# Fitting a minibinder to the helices and loops of FMN reductase

The surface in question, on an FMN reductase from Alphaproteobacteria, consists of helices flanking a stretch of loop rich in proline and aromatic side chains. A 63-residue minibinder covers it with its second and third helices and the loop that joins them.

The target sequence: MSSSPKRPLIVGIGGTIRPGSISERALVCSLQAAEAKGAETRLLGGEFLGALPIFDPRPGELSAAQRELADAVRGADGVIVATPGYHGSLSGLIKNALDTLEVTRKDPAPYFQGRPVGTIVTADGWQAAGTTLSALRAIIHALRGWPTPFGAALNASTDLFDPEGACRDPKDRWQLATVAEQVMEFAHMRAAQ

The starting binder: SIVDRFISSLDAEEVEMFERKLRQALEAYPGMDPETQRRLLEQFVRDFSVFLELYRRVKRRRS

Modelled complex:
């Protein structure tokens, strides 16, 4: 049958401008779960995302950060996106990162095309988390990604992580692992296609 | 409903897979209002359909 499997590369995009933000910590937990299933991972966290200029659709030279984002997605076998819930949707920081993917529009596989995309939302309250998750999934579809059937919704009004960064609640840990599992399932099935 | 129509299109193995992944989602989302649950369920069906199409292609190659 096939030789040893290639390690899928899973790119994480998430966080806020605050170091150690809840959405970035959730993303790291999910990426660690993907690593435990054999993935190579790459984190584009809040500090990186904060360095992205506001996307300008006019022709022009890309910043180094914009090239790095585009190249990371180009190389990705799967993506996991994490966002806080702000005012019924994803954050402006995450939306700007996703808008920046427009620079790949002429690629053979533009944006997220052909890539599974896991979703993680951290919001104050379940309704806010659910609404934000819905909005994020719609954007991933517009970017031609395959959102995994399960998306993680974490209630940020609780104390989610211990000082070592591990998820305190087994149910939250299970959500983050399930996102990673479904991204890996898609990635492996796509490779076998 | 959209869920009922979708389930009607699945074979027995696919029904089991759908129910397993749906159970995962339902266990994770306690206490959401009915409208939010409906939107998430509709999106789940759409996204599972993509997973199912890929699964069917892989299964055909291995059979």
């Amino acid at each position: 049958m096939s030789s040893s499997p290639k390690r899928p590369l899973i790119v994480g995009i998430g966080g806020t401008i605050r170091p150690g933000s809840i959405s970035e910590r959730a993303l790291v937990c999910s990426l660690q779960a993907a690593e435990a299933k054999g993935a190579e991972t790459r984190l584009l966290g809040g500090e990186f995302l904060g360095a992205l200029p506001i996307f300008d659709p006019r022709p022009g030279e890309l910043s180094a950060a914009q090239r790095e984002l585009a190249d990371a997605v180009r190389g990705a076998d799967g993506v996991i996106v994490a966002t806080p819930g702000y005012h019924g949707s994803l954050s402006g920081l995450i939306k700007n990162a996703l808008d920046t993917l427009e620079v790949t529009r002429k690629d053979p596989a533009p944006y997220f095309q052909g890539r599974p995309v896991g979703t993680i939302v951290t919001a104050d309250g379940w309704q806010a988390a659910g609404t934000t998750l819905s909005a994020l999934r719609a954007i991933i579809h517009a970017l031609r990604g395959w959102p995994t059937p399960f998306g993680a919704a974490l209630n940020a009004s609780t104390d989610l992580f211990d000082p070592e960064g591990a998820c305190r609640d087994p149910k939250d840990r299970w959500q983050l692992a399930t996102v990673a599992e479904q991204v890996m399932e898609f990635a492996h099935m796509r490779a076998a296609q | 409903s959209i869920v009922d129509r979708f389930i009607s299109s699945l074979d027995a193995e696919e029904v089991e897979m759908f129910e397993r992944k749906l159970r995962q989602a339902l266990e994770a989302y306690p206490g959401m209002d009915p409208e939010t649950q409906r939107r998430l369920l509709e999106q789940f069906v759409r996204d599972f359909s993509v997973f199912l199409e890929l699964y069917r292609r892989v299964k055909r190659r291995r059979s």

Every structure and binding effect here comes from computation, not experiment. Each variant is built on the best design so far, called the reference, and compared with it. Residues numbered above 100 belong to the target, and the rest to the binder.

## The helical contacts

Does A28G+V58A loosen the binder's hold? No, the predicted hold is about the same. The binder's Ala28 rests against the target's Phe150 and Gln175, and Val58 against Met189. Their smaller replacements only graze the target, while binder Gln24 picks up Thr178 and Leu54 picks up Trp146, perhaps compensating. The starting design remains the reference.

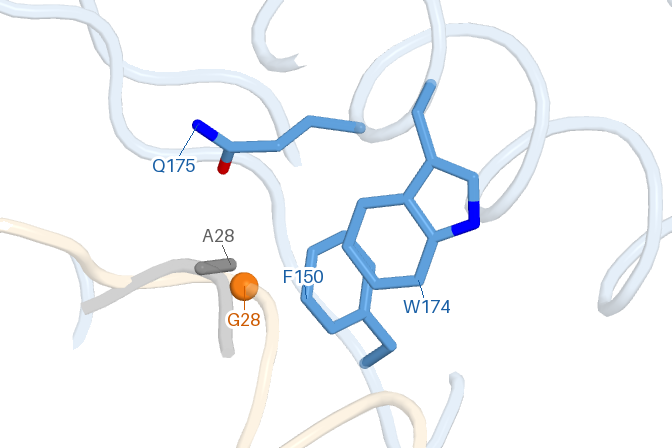
A28G near Phe150, Trp174 and Gln175, with the old side chain in gray, the new in orange and target residues in blue. The close-ups each come from a single predicted structure, whose polar contacts are dashed; the text counts only contacts that most of the models share.

How does D47A+R61A rank against the reference? Far below it in predicted binding. On helix 3, Asp47 forms a salt bridge with the target's Arg137 and a hydrogen bond with His141, while Arg61 hydrogen-bonds to the backbone of Ala192 and Gln193. Alanine can do neither job, but the variant cannot be placed reliably and the pair does not reveal which edit matters. It is dropped.

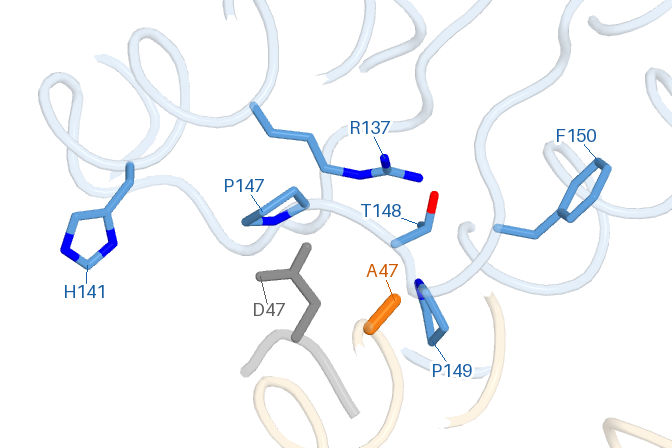
D47A with target Arg137, His141 and Pro147 through Phe150.

Does A25I+L54H+Y55E leave binding unchanged? No, predicted binding falls steeply, and no dependable pose emerges. The binder's Ala25 only brushes Phe150, whereas Leu54 and Tyr55 both lean on the target's Met189. Histidine and glutamate plausibly suit that greasy side chain poorly, though the bulkier Ile25 could also contribute. None is kept.

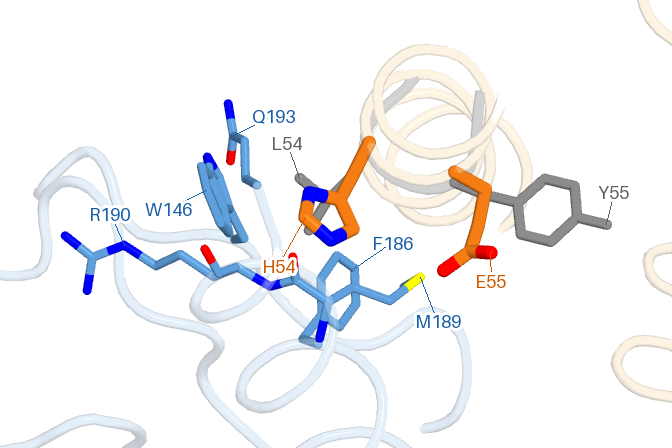
L54H and Y55E, laid onto the earlier pose, near target Trp146, Phe186 and Met189.

What does E27Y+R46A do to binding? Essentially nothing, by prediction. Binder position 27 hydrogen-bonds to the target's Lys171 through its backbone, which tyrosine does just as glutamate did. Ala46 loses the arginine's contact with His141, while Arg57 gains a hydrogen bond to Gln193. Neither original side chain looks essential, and the reference stands.

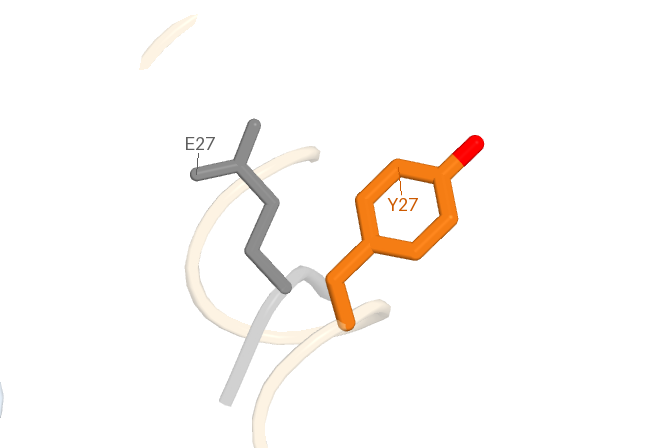
E27Y, with no target residue close enough to be drawn.

Is F6Y+D47A affinity-enhancing, reducing or neutral? It is predicted to be enhancing, and becomes the reference. Position 6, on helix 1, has no steady target contact as either residue. Ala47 gives up the bonds to Arg137 and His141 and settles against the target's Pro149, while binder Leu54, Arg57 and Val58 gain contacts farther along the helix.

A small nonpolar side chain may suit this spot beside a proline, although an indirect effect of Tyr6 is possible. The salt bridge appears dispensable, which shifts suspicion for the earlier D47A+R61A result toward losing Arg61.

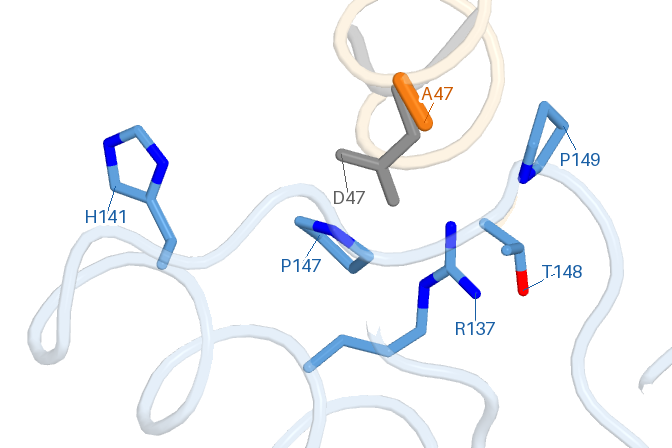
D47A with target Arg137, His141, Pro147 and Pro149.

## The connecting loop and its neighbors

Does Y29R+F51I weaken the hold? Yes, the predicted hold is far weaker, with no trustworthy placement. In the binder's loop, Tyr29 lies against the target's Leu133, Phe150 and Ala153 and hydrogen-bonds to the Gly151 backbone. On helix 3, Phe51 meets Glu185, Phe186 and Met189. Both rings cover largely nonpolar surface that a charged arginine or a smaller isoleucine may fit badly. Both edits are discarded.

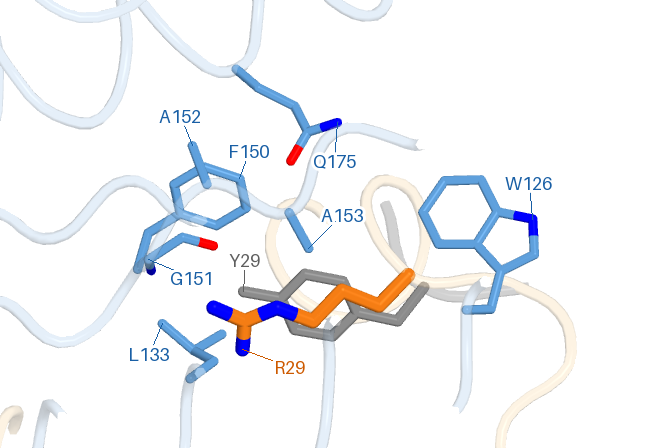
Y29R, laid onto the earlier pose, near target Leu133, Phe150, Gly151 and Ala153.

Where does M32I+R39L rank? Far below the reference in predicted binding, and its position on the target is uncertain. The binder's Met32 reaches Trp126 and Gly130, and Arg39 lies against Ser134. Branched isoleucine may not follow methionine's flexible path, and leucine offers a serine no polar partner, but either explanation is conjecture. The reference is retained.

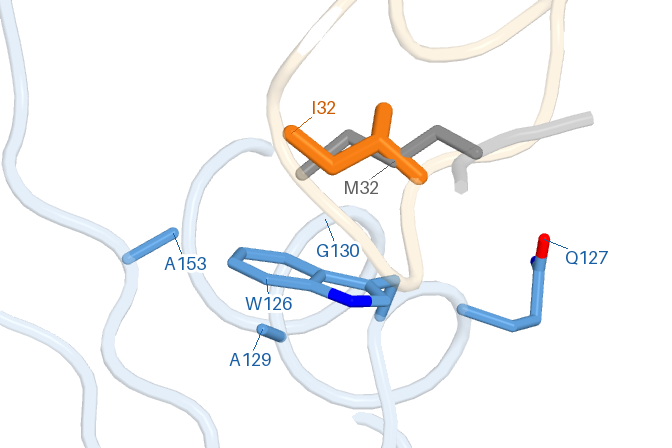
M32I, laid onto the earlier pose, near target Trp126, Gln127 and Gly130.

## Helix 2 and the start of helix 3

Is binding unchanged by A25N+E27R+A28G? No, predicted binding goes up, and all three edits are carried forward. Where the binder's Ala25 hardly reached Phe150, Asn25 sits against it and hydrogen-bonds to the backbone of Pro149. An amide is well suited to exposed loop backbone.

Glu27 has no steady contact in the outgoing reference, whereas Arg27 lies against the target's Trp174, a favorable kind of partner for arginine. Gly28 trades close packing for glancing contacts and may make room for its neighbors. The gain belongs to the set as a whole.

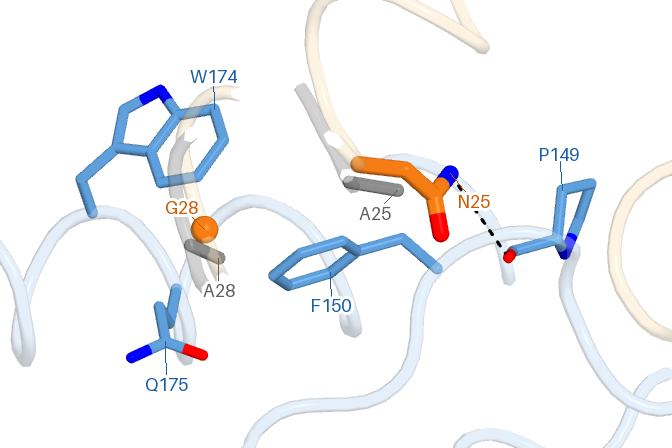
A28G and A25N with target Pro149, Phe150, Trp174 and Gln175.

What follows from Q24L+Q43D? Binding is predicted to strengthen, making this the new reference. The binder's Leu24 keeps the contact with Trp174 but lacks glutamine's contact with Thr178 and hydrogen bond to Gln182. Asp43 loses a hydrogen bond to the Ser134 backbone while still bonding to that serine and touching Arg137.

Leucine may suit the tryptophan ring, and a negative charge may suit the nearby arginine, although no salt bridge is modelled. Binder Tyr29 also gains Trp126, and Leu40 gains Gly130.

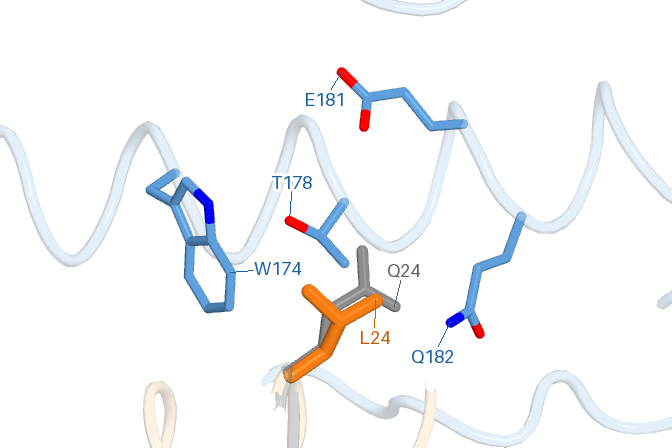
Q24L with target Trp174, Thr178, Glu181 and Gln182.

Does N25L+R39Q count as enhancing, reducing or neutral? It reduces predicted affinity and is set aside. The binder's Leu25 cannot make asparagine's hydrogen bond to Pro149 and only skims that residue and Phe150. Gln39 still touches Ser134, as arginine did. The visible loss is at position 25, though removing the charge at 39 may also matter.

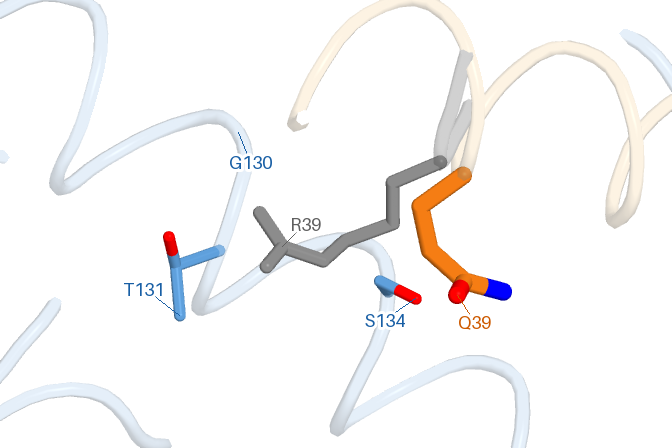
R39Q with target Gly130, Thr131 and Ser134.

## Across the loop and helix 3

Does Y29H+V58A reduce the binder's grip? Yes, the predicted grip is weaker, so neither edit stays. His29 preserves the hydrogen bond to the target's Gly151 backbone but loses tyrosine's packing against Trp126 and Phe150. Ala58 loses Met189 and just brushes Gln193. Since V58A was tolerated alongside A28G, the smaller, more polar ring at 29 is the likelier cause, suggesting that the hydrogen bond alone is not enough.

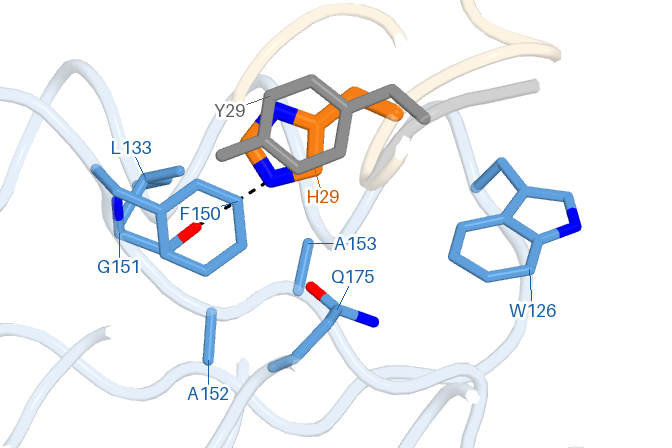
Y29H with target Trp126, Phe150, Gly151 and Ala153.

How does L40V+D43L compare with the reference? It ranks far lower in predicted binding, yields no credible pose and is dropped. The binder's Leu40 spans the target's Gly130 and Leu133, which shorter valine may fail to reach. Leucine at 43 cannot hydrogen-bond to Ser134, as both glutamine and aspartate do, and puts a greasy group beside Arg137.

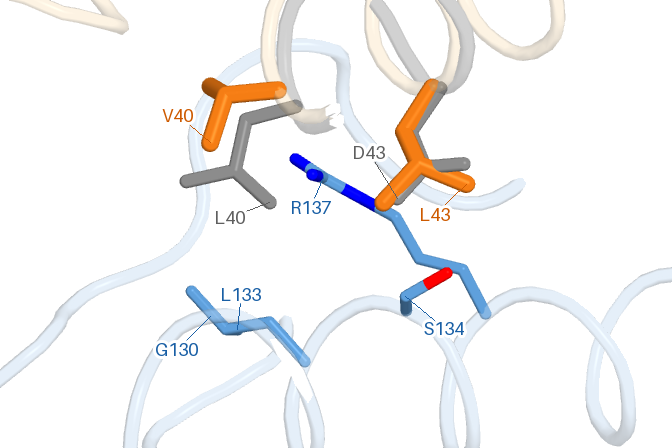
D43L and L40V, laid onto the earlier pose, near target Gly130, Leu133, Ser134 and Arg137.

Does binding stay the same with N25D+R39V? No, it is predicted to drop sharply, and the binder shifts. Asp25 has no steady target contact, while Val39 leaves Ser134 and only grazes Gly130. Binder Arg27 loses Trp174, and Tyr29 loses both Phe150 and its Gly151 hydrogen bond.

Aspartate resembles asparagine in shape but cannot donate a hydrogen bond to a backbone carbonyl, which may explain the change. Valine is also a poor helix former, so the cause remains open. The reference holds.

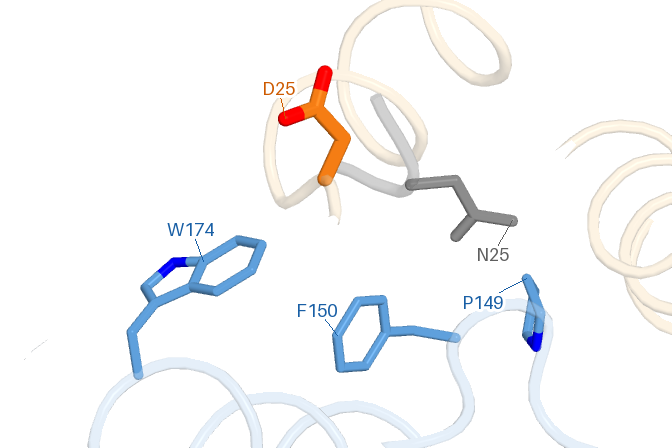
N25D with target Pro149, Phe150 and Trp174.

What effect does L24Q+L54V+V58A have? Predicted binding hardly changes, and the edits are not adopted. The binder's Gln24 regains Thr178 and the hydrogen bond to Gln182. Val54 keeps Trp146 and Met189, exchanging Arg190 and Gln193 for Phe186, while Ala58 still reaches Met189.

Smaller nonpolar residues thus seem acceptable at this end of helix 3. The return to glutamine also hints that Q43D mattered more than Q24L in their joint gain, though the accompanying edits blur the comparison.

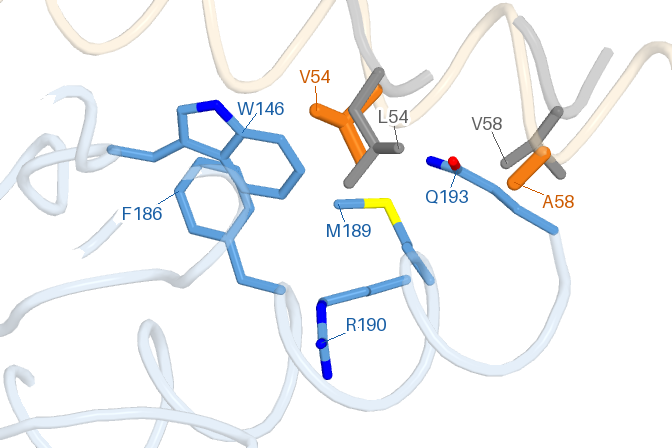
L54V and V58A with target Trp146, Phe186, Met189, Arg190 and Gln193.

Would N25F+L40N enhance affinity, reduce it or be neutral? The prediction is a reduction, with the binder in a different pose. Phe25 touches the target's Gln113 instead of Pro149 and Phe150. Asn40 leaves Gly130 and Leu133 and only brushes Pro108 and Gln113. A large ring replacing a hydrogen-bonding amide, together with a polar residue replacing leucine, may make the original site a poor fit. The variant is not kept.

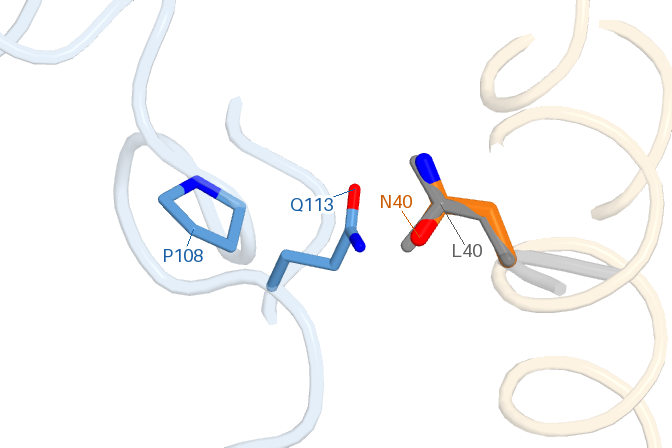
L40N, with the old binder laid onto the new pose, near target Pro108 and Gln113.

## What this surface asks of a binder

The best design carries F6Y+Q24L+A25N+E27R+A28G+Q43D+D47A. It is predicted to bind far better than the start, with a confidently modelled interface.

Its sequence: SIVDRYISSLDAEEVEMFERKLRLNLRGYPGMDPETQRRLLEDFVRAFSVFLELYRRVKRRRS

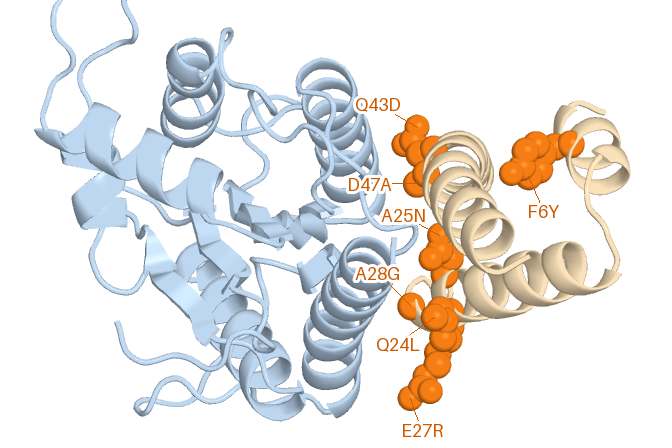
The final complex, with the target in pale blue, the binder in pale orange and side chains that differ from the start as orange spheres.

Because edits came in groups, preferences at single positions are inferences. Around the target's Pro149, Phe150 and Gly151, the predictions favor combining backbone hydrogen bonds with close packing, as binder Asn25 and Tyr29 do. Nearby, Trp174 accommodates Arg27 and either leucine or glutamine at 24, while Trp126 meets Met32.

Along helix 3, they favor leucine at 40 against Leu133, a polar residue such as aspartate at 43 beside Ser134 and Arg137, and small alanine at 47 against the prolines. Phe51, Tyr55 and nonpolar residues at 54 and 58 cover the area around Met189. Arginines at 39 and 61 are worth retaining, since every variant replacing either has weaker predicted binding.

The predictions argue against swapping Asn25 for a greasy or acidic residue, replacing the rings at 29 and 51, shortening Leu40 or making it polar, putting a hydrophobic residue at 43, or bringing polar and charged side chains to 54 and 55.